Engineer: The target is a DUF3293 domain-containing protein: MDDLIQAYKETDYLVPEFDLCIKIDQCGEDLLSFCDSRKVESWALITAHNPYSKLLSKEENQKRNEALSADLKAYKYHFALGKGRDTDWPIEDSFFILNITLEQALLLTKKYEQNAMVYGLRQSAAKLILNKDFK

The starting minibinder is: SRLPPAARRELERIFERFRFSERQQRAVERLIEQGQFKRALRLVLILLADARYQDPAYSQQEALRAYRRFRDAVRENQ

Analyst: Every structure and effect on binding discussed here is computed rather than measured.

Engineer: Binder R39, in helix 3, hydrogen-bonds to the backbone of target E17 and rests against D19. What does R39→V do?

Analyst: It brings a large predicted loss, with no reliable binding pose. Valine probably lacks the reach and positive charge that suit this acidic patch.

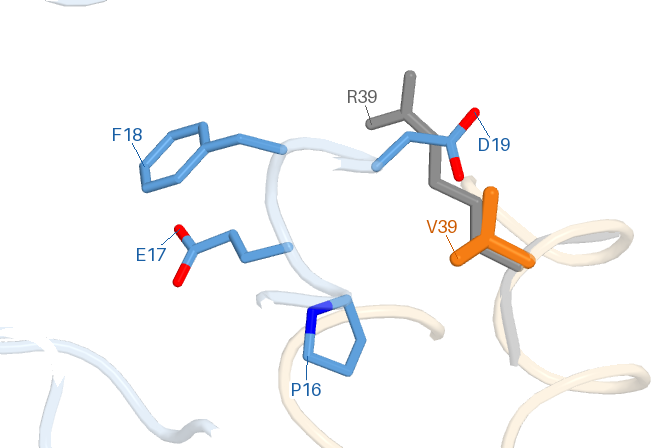
R39→V overlaid on the earlier pose near target E17 and D19, with the old side chain gray, the new orange and target residues blue. These views use one predicted model apiece and draw its polar contacts as dashes; the text follows the consensus of the predictions, so the two can differ.

Engineer: What about R39→L with A27→V, in helix 2, where alanine touches target F79?

Analyst: The pair is predicted to be very harmful, leaving the binder's placement uncertain. Leucine also lacks arginine's charge, though either mutation could be responsible.

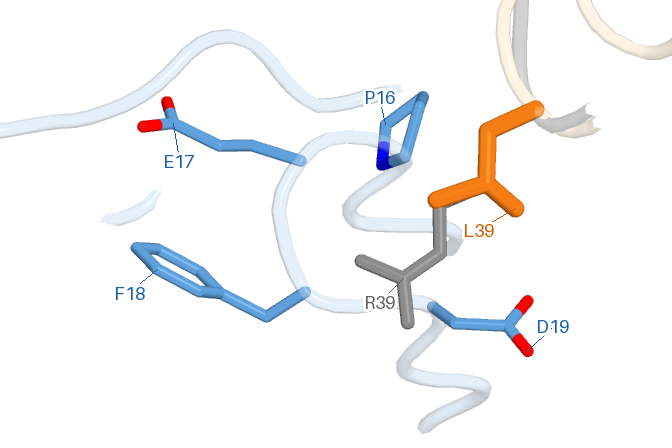
R39→L overlaid on the earlier pose near target E17 and D19.

Engineer: In helix 3, binder D50 touches target I91 and hydrogen-bonds to its backbone, while binder Y53 lies against target D88, W89 and P90. How do D50→Q and Y53→R fare?

Analyst: A large loss is predicted, and no dependable pose emerges. Their fit against that target loop may be disrupted, but the two effects cannot be separated.

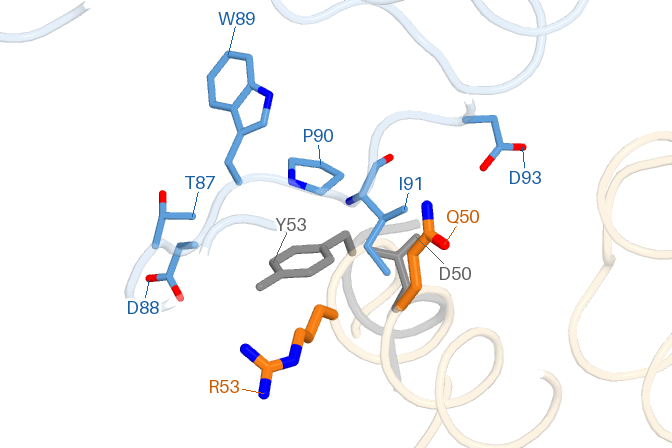
D50→Q and Y53→R overlaid on the earlier pose beside target D88 through I91.

Engineer: Suppose R39→W and Y53→F alter the contacts with the acidic patch and that loop together?

Analyst: That is predicted to be harmful. The binder sits differently, with W39 against target L55, P90 and E92, and F53 without a lasting contact. Tryptophan may prefer this less polar surface.

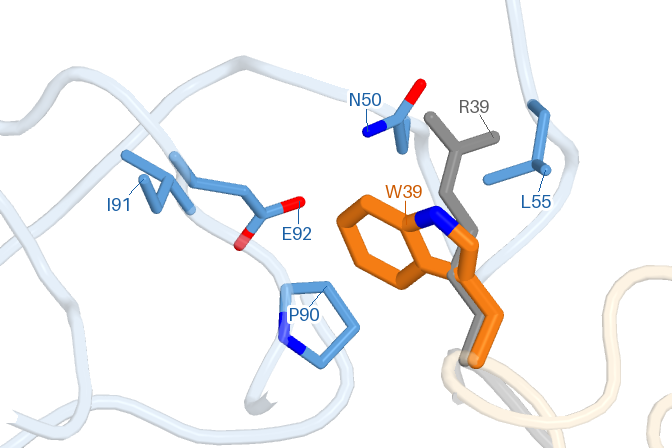
R39→W near target L55, P90 and E92, with the old binder overlaid on the new pose.

Engineer: And Y53→Q alone, removing the ring beside target W89 and P90?

Analyst: The predicted loss is large, with no clear pose. Flexible, polar glutamine may pack poorly against those rings.

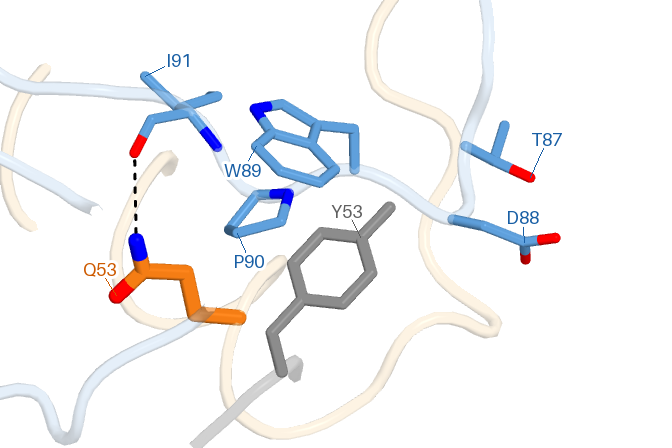
Y53→Q beside target D88, W89 and P90.

Engineer: Binder R42, in helix 3, forms a salt bridge with target D19. What happens with R42→Y plus A27→H, next to target F79?

Analyst: Together they are predicted to be very harmful, and the pose is unresolved. Losing the charge pair or putting polar histidine against phenylalanine could each contribute.

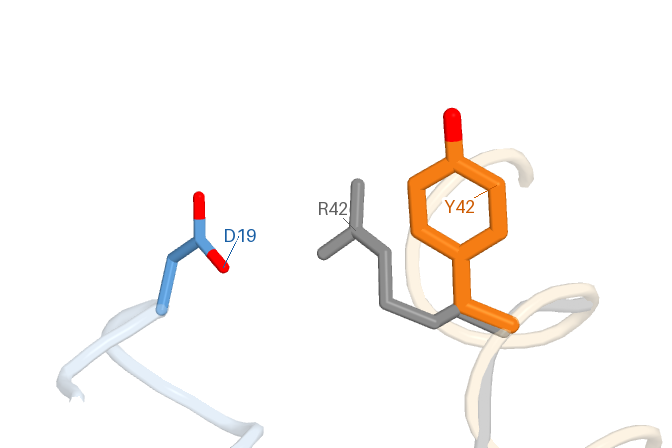
R42→Y overlaid on the earlier pose near target D19.

Engineer: Binder R23, in helix 2, hydrogen-bonds to target S69 and touches F79 and F95. What of R23→F with A27→I, also facing F79?

Analyst: This variant gives a predicted gain and becomes the working design. F23 meets target F79, D93, S94 and F95, while I27 meets target P16, F79 and L81. Binder R26 picks up F79 as binder Q24 loses its packing. The larger nonpolar surface probably covers this hydrophobic patch better, though neither mutation can take sole credit.

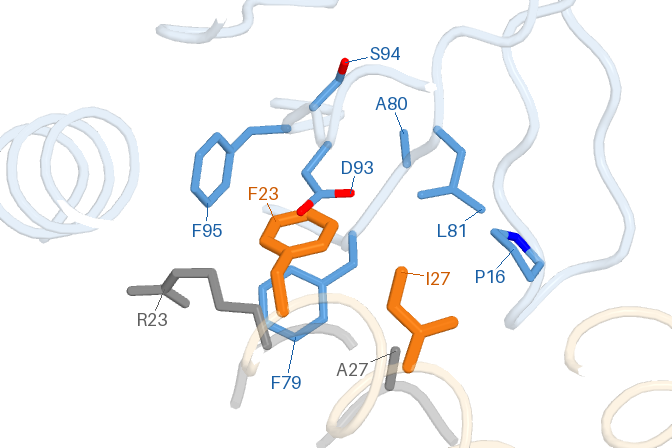
R23→F and A27→I among target P16, F79, L81 and F95.

Engineer: Building on that, what does R52→F do? This helix 3 arginine has no persistent target contact.

Analyst: It is predicted to be harmful. F52 finds no partner either. Binder Y53 loses its contacts with target T87, D88 and W89, while binder Q54 gains T87 and P90, so the cost may be indirect.

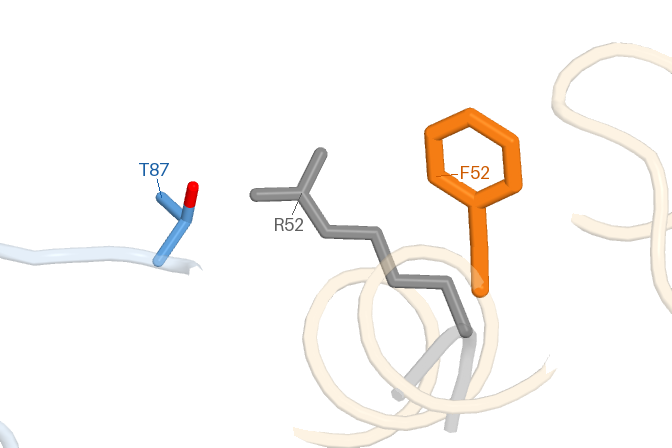
R52→F near target T87.

Engineer: Binder L47, in helix 3, only grazes target L81 and I91. How about L47→W?

Analyst: A large predicted loss follows, without a trustworthy pose. There may be too little room for tryptophan.

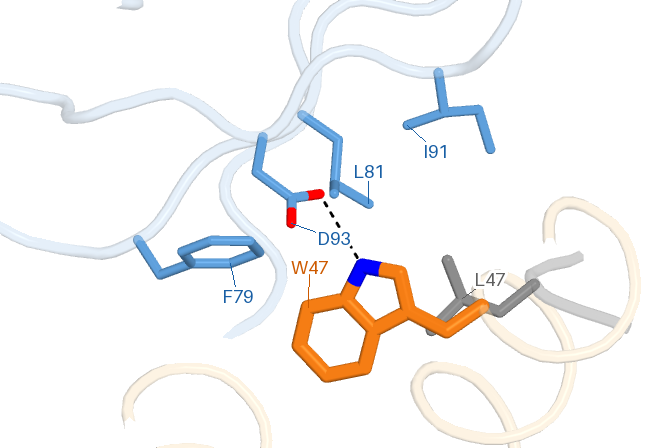
L47→W near target L81 and I91.

Engineer: Binder Q24, in helix 2, hydrogen-bonds to target D93, as binder D50 does to the I91 backbone. What about Q24→V with D50→E?

Analyst: The combination is predicted to be very harmful, and no placement is convincing. Valine's side chain cannot hydrogen-bond and glutamate may overreach, but their shares are unknown.

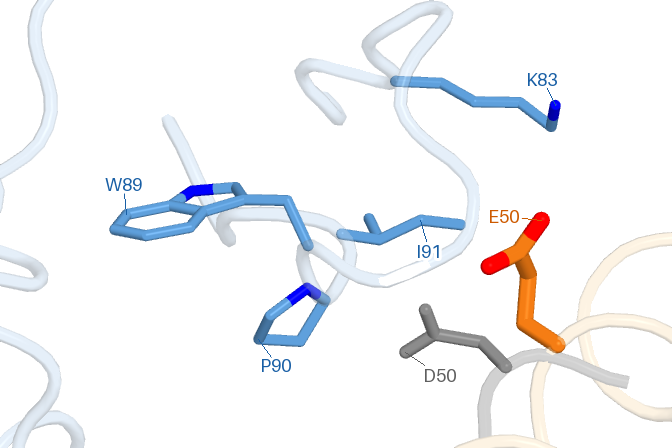
D50→E near target K83, P90 and I91.

Engineer: And D50→N alone, keeping a similar size beside target I91?

Analyst: That is a predicted loss. N50 keeps the backbone bond and touches target P90 and I91, while binder F23 gains target L81 and binder Q54 gains P90. These contacts don't explain the result, though the missing charge may matter.

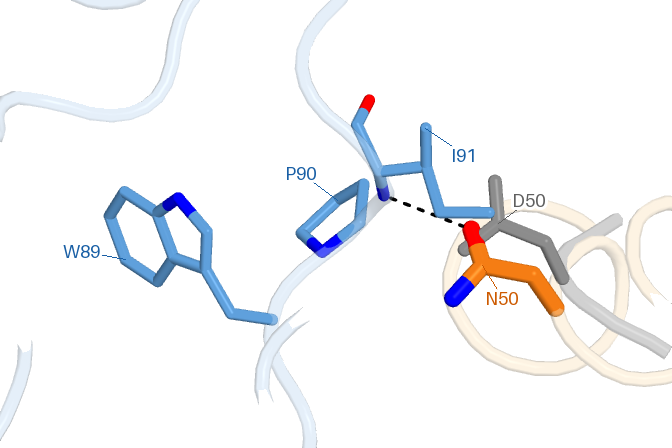
D50→N beside target W89, P90 and I91.

Engineer: Binder Q34, in helix 2, leans on target E17 and hydrogen-bonds to it. What does Q34→L change?

Analyst: It is predicted to be harmless, but offers no gain and is not kept. Leucine hardly reaches E17, suggesting that this hydrogen bond is dispensable.

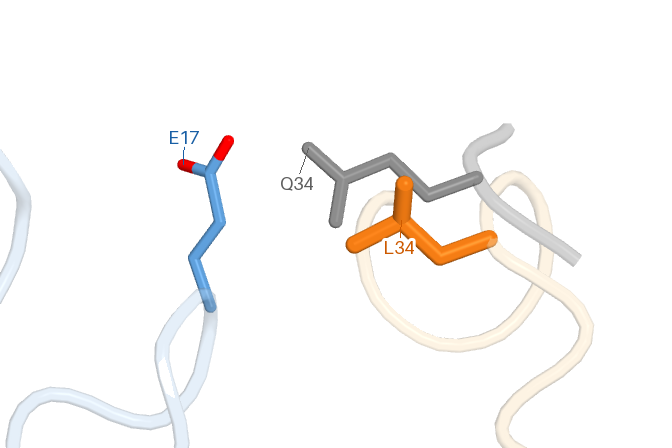
Q34→L beside target E17.

Engineer: What about R42→V, at the salt bridge to target D19?

Analyst: A loss is predicted. Valine makes no sustained target contact, so the charge pair probably contributes.

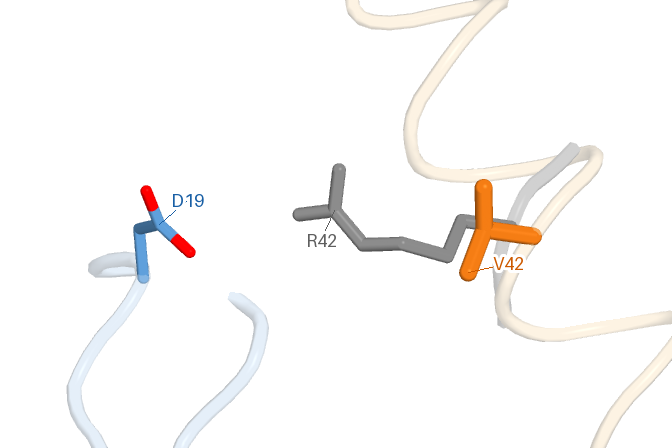
R42→V near target D19.

Engineer: Binder Y53 now hydrogen-bonds to the backbone of target T87 and covers D88, W89 and P90. How does Y53→T fare?

Analyst: It is predicted to be helpful and joins the working design. T53 gives up the hydrogen bond but keeps the packing. Binder R52 gains a salt bridge to target D88, and binder F23 and Q54 reach target L81 and P90, respectively. Compact, branched threonine may let the helix settle against the loop in a way glutamine cannot, although that variant has a different helix 2.

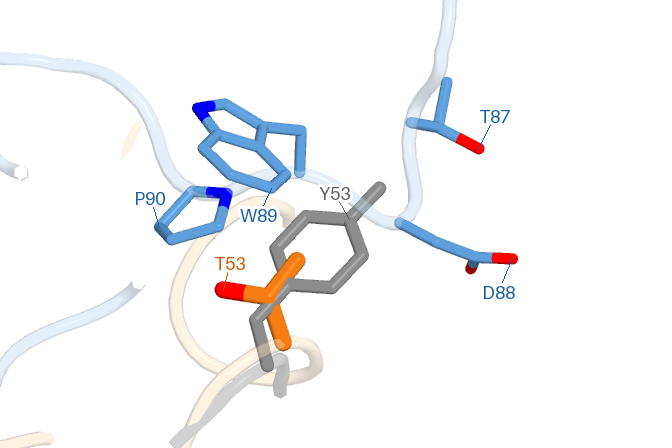
Y53→T beside target T87, D88, W89 and P90.

Engineer: Binder E22, in helix 2, hydrogen-bonds to target Q62 and sits near the similarly charged E66. Binder D50 now touches target P90 as well as I91. What do E22→L and D50→L do?

Analyst: They produce a large predicted loss. L22 still touches Q62 and L50 meets target Y8 and I91, but both hydrogen bonds disappear. Binder F23 and R26 also lose packing, although R39 gains a bond to the target E17 backbone. Any relief of charge repulsion seems outweighed.

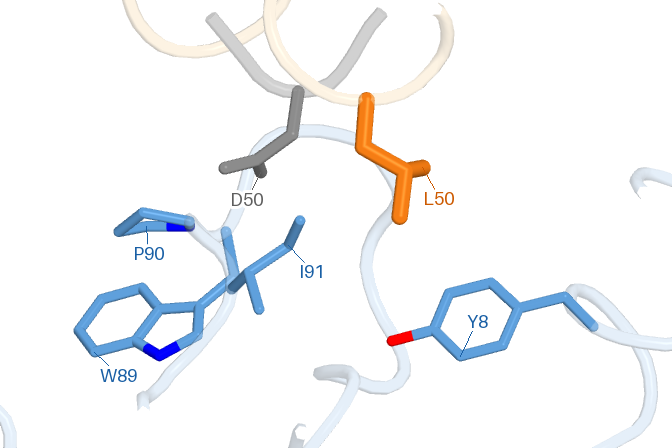
D50→L near target Y8, P90 and I91.

Engineer: And D50→L by itself, at that contact with target P90 and I91?

Analyst: It is predicted to be very harmful, with no credible pose, so it can do the damage without E22→L. Given the asparagine result, this site probably favors both hydrogen bonding and negative charge.

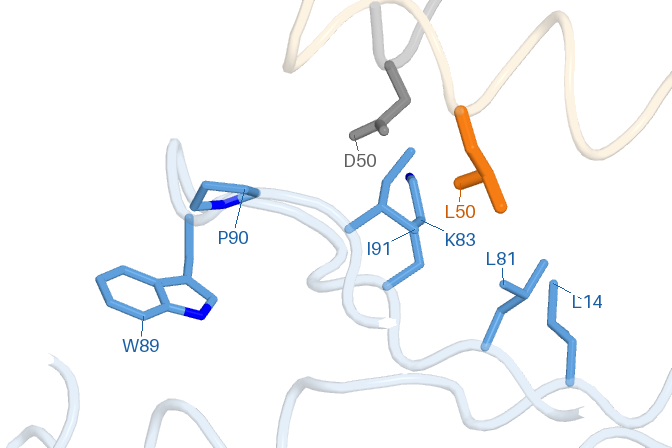
D50→L near target K83, P90 and I91.

Engineer: Which design comes out best?

Analyst: The one carrying R23→F, A27→I and Y53→T, a large predicted gain over the start with a confidently modelled interface: SRLPPAARRELERIFERFRFSEFQQRIVERLIEQGQFKRALRLVLILLADARTQDPAYSQQEALRAYRRFRDAVRENQ

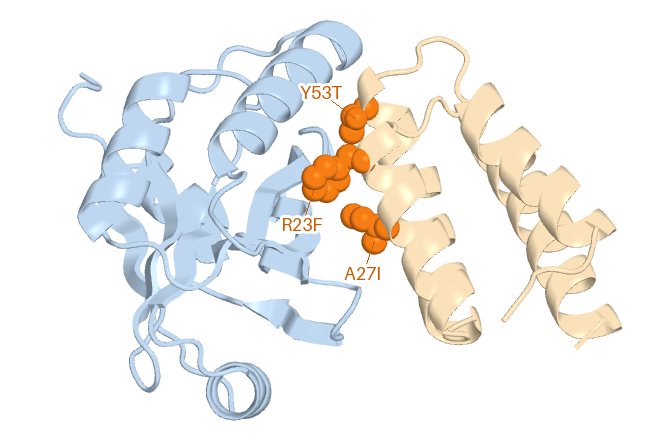
The final complex, with the target pale blue, the binder pale orange and the side chains from R23→F, A27→I and Y53→T as orange spheres.

Engineer: What does this target want from a binder?

Analyst: The predictions favor hydrophobic side chains at binder positions 23 and 27, here phenylalanine and isoleucine together, covering target P16, F79, L81 and F95. Along the target loop from T87 to I91, they favor aspartate at binder position 50, arginine at 52 and compact threonine at 53. Near target E17 and D19, they favor keeping binder R39 and R42, although of those two only R39 contacts D19 in the final model. Position 34 tolerates leucine.

They argue against trading those arginines for nonpolar residues, removing the charge at 50, or placing bulky tryptophan at 47 or flexible glutamine at 53.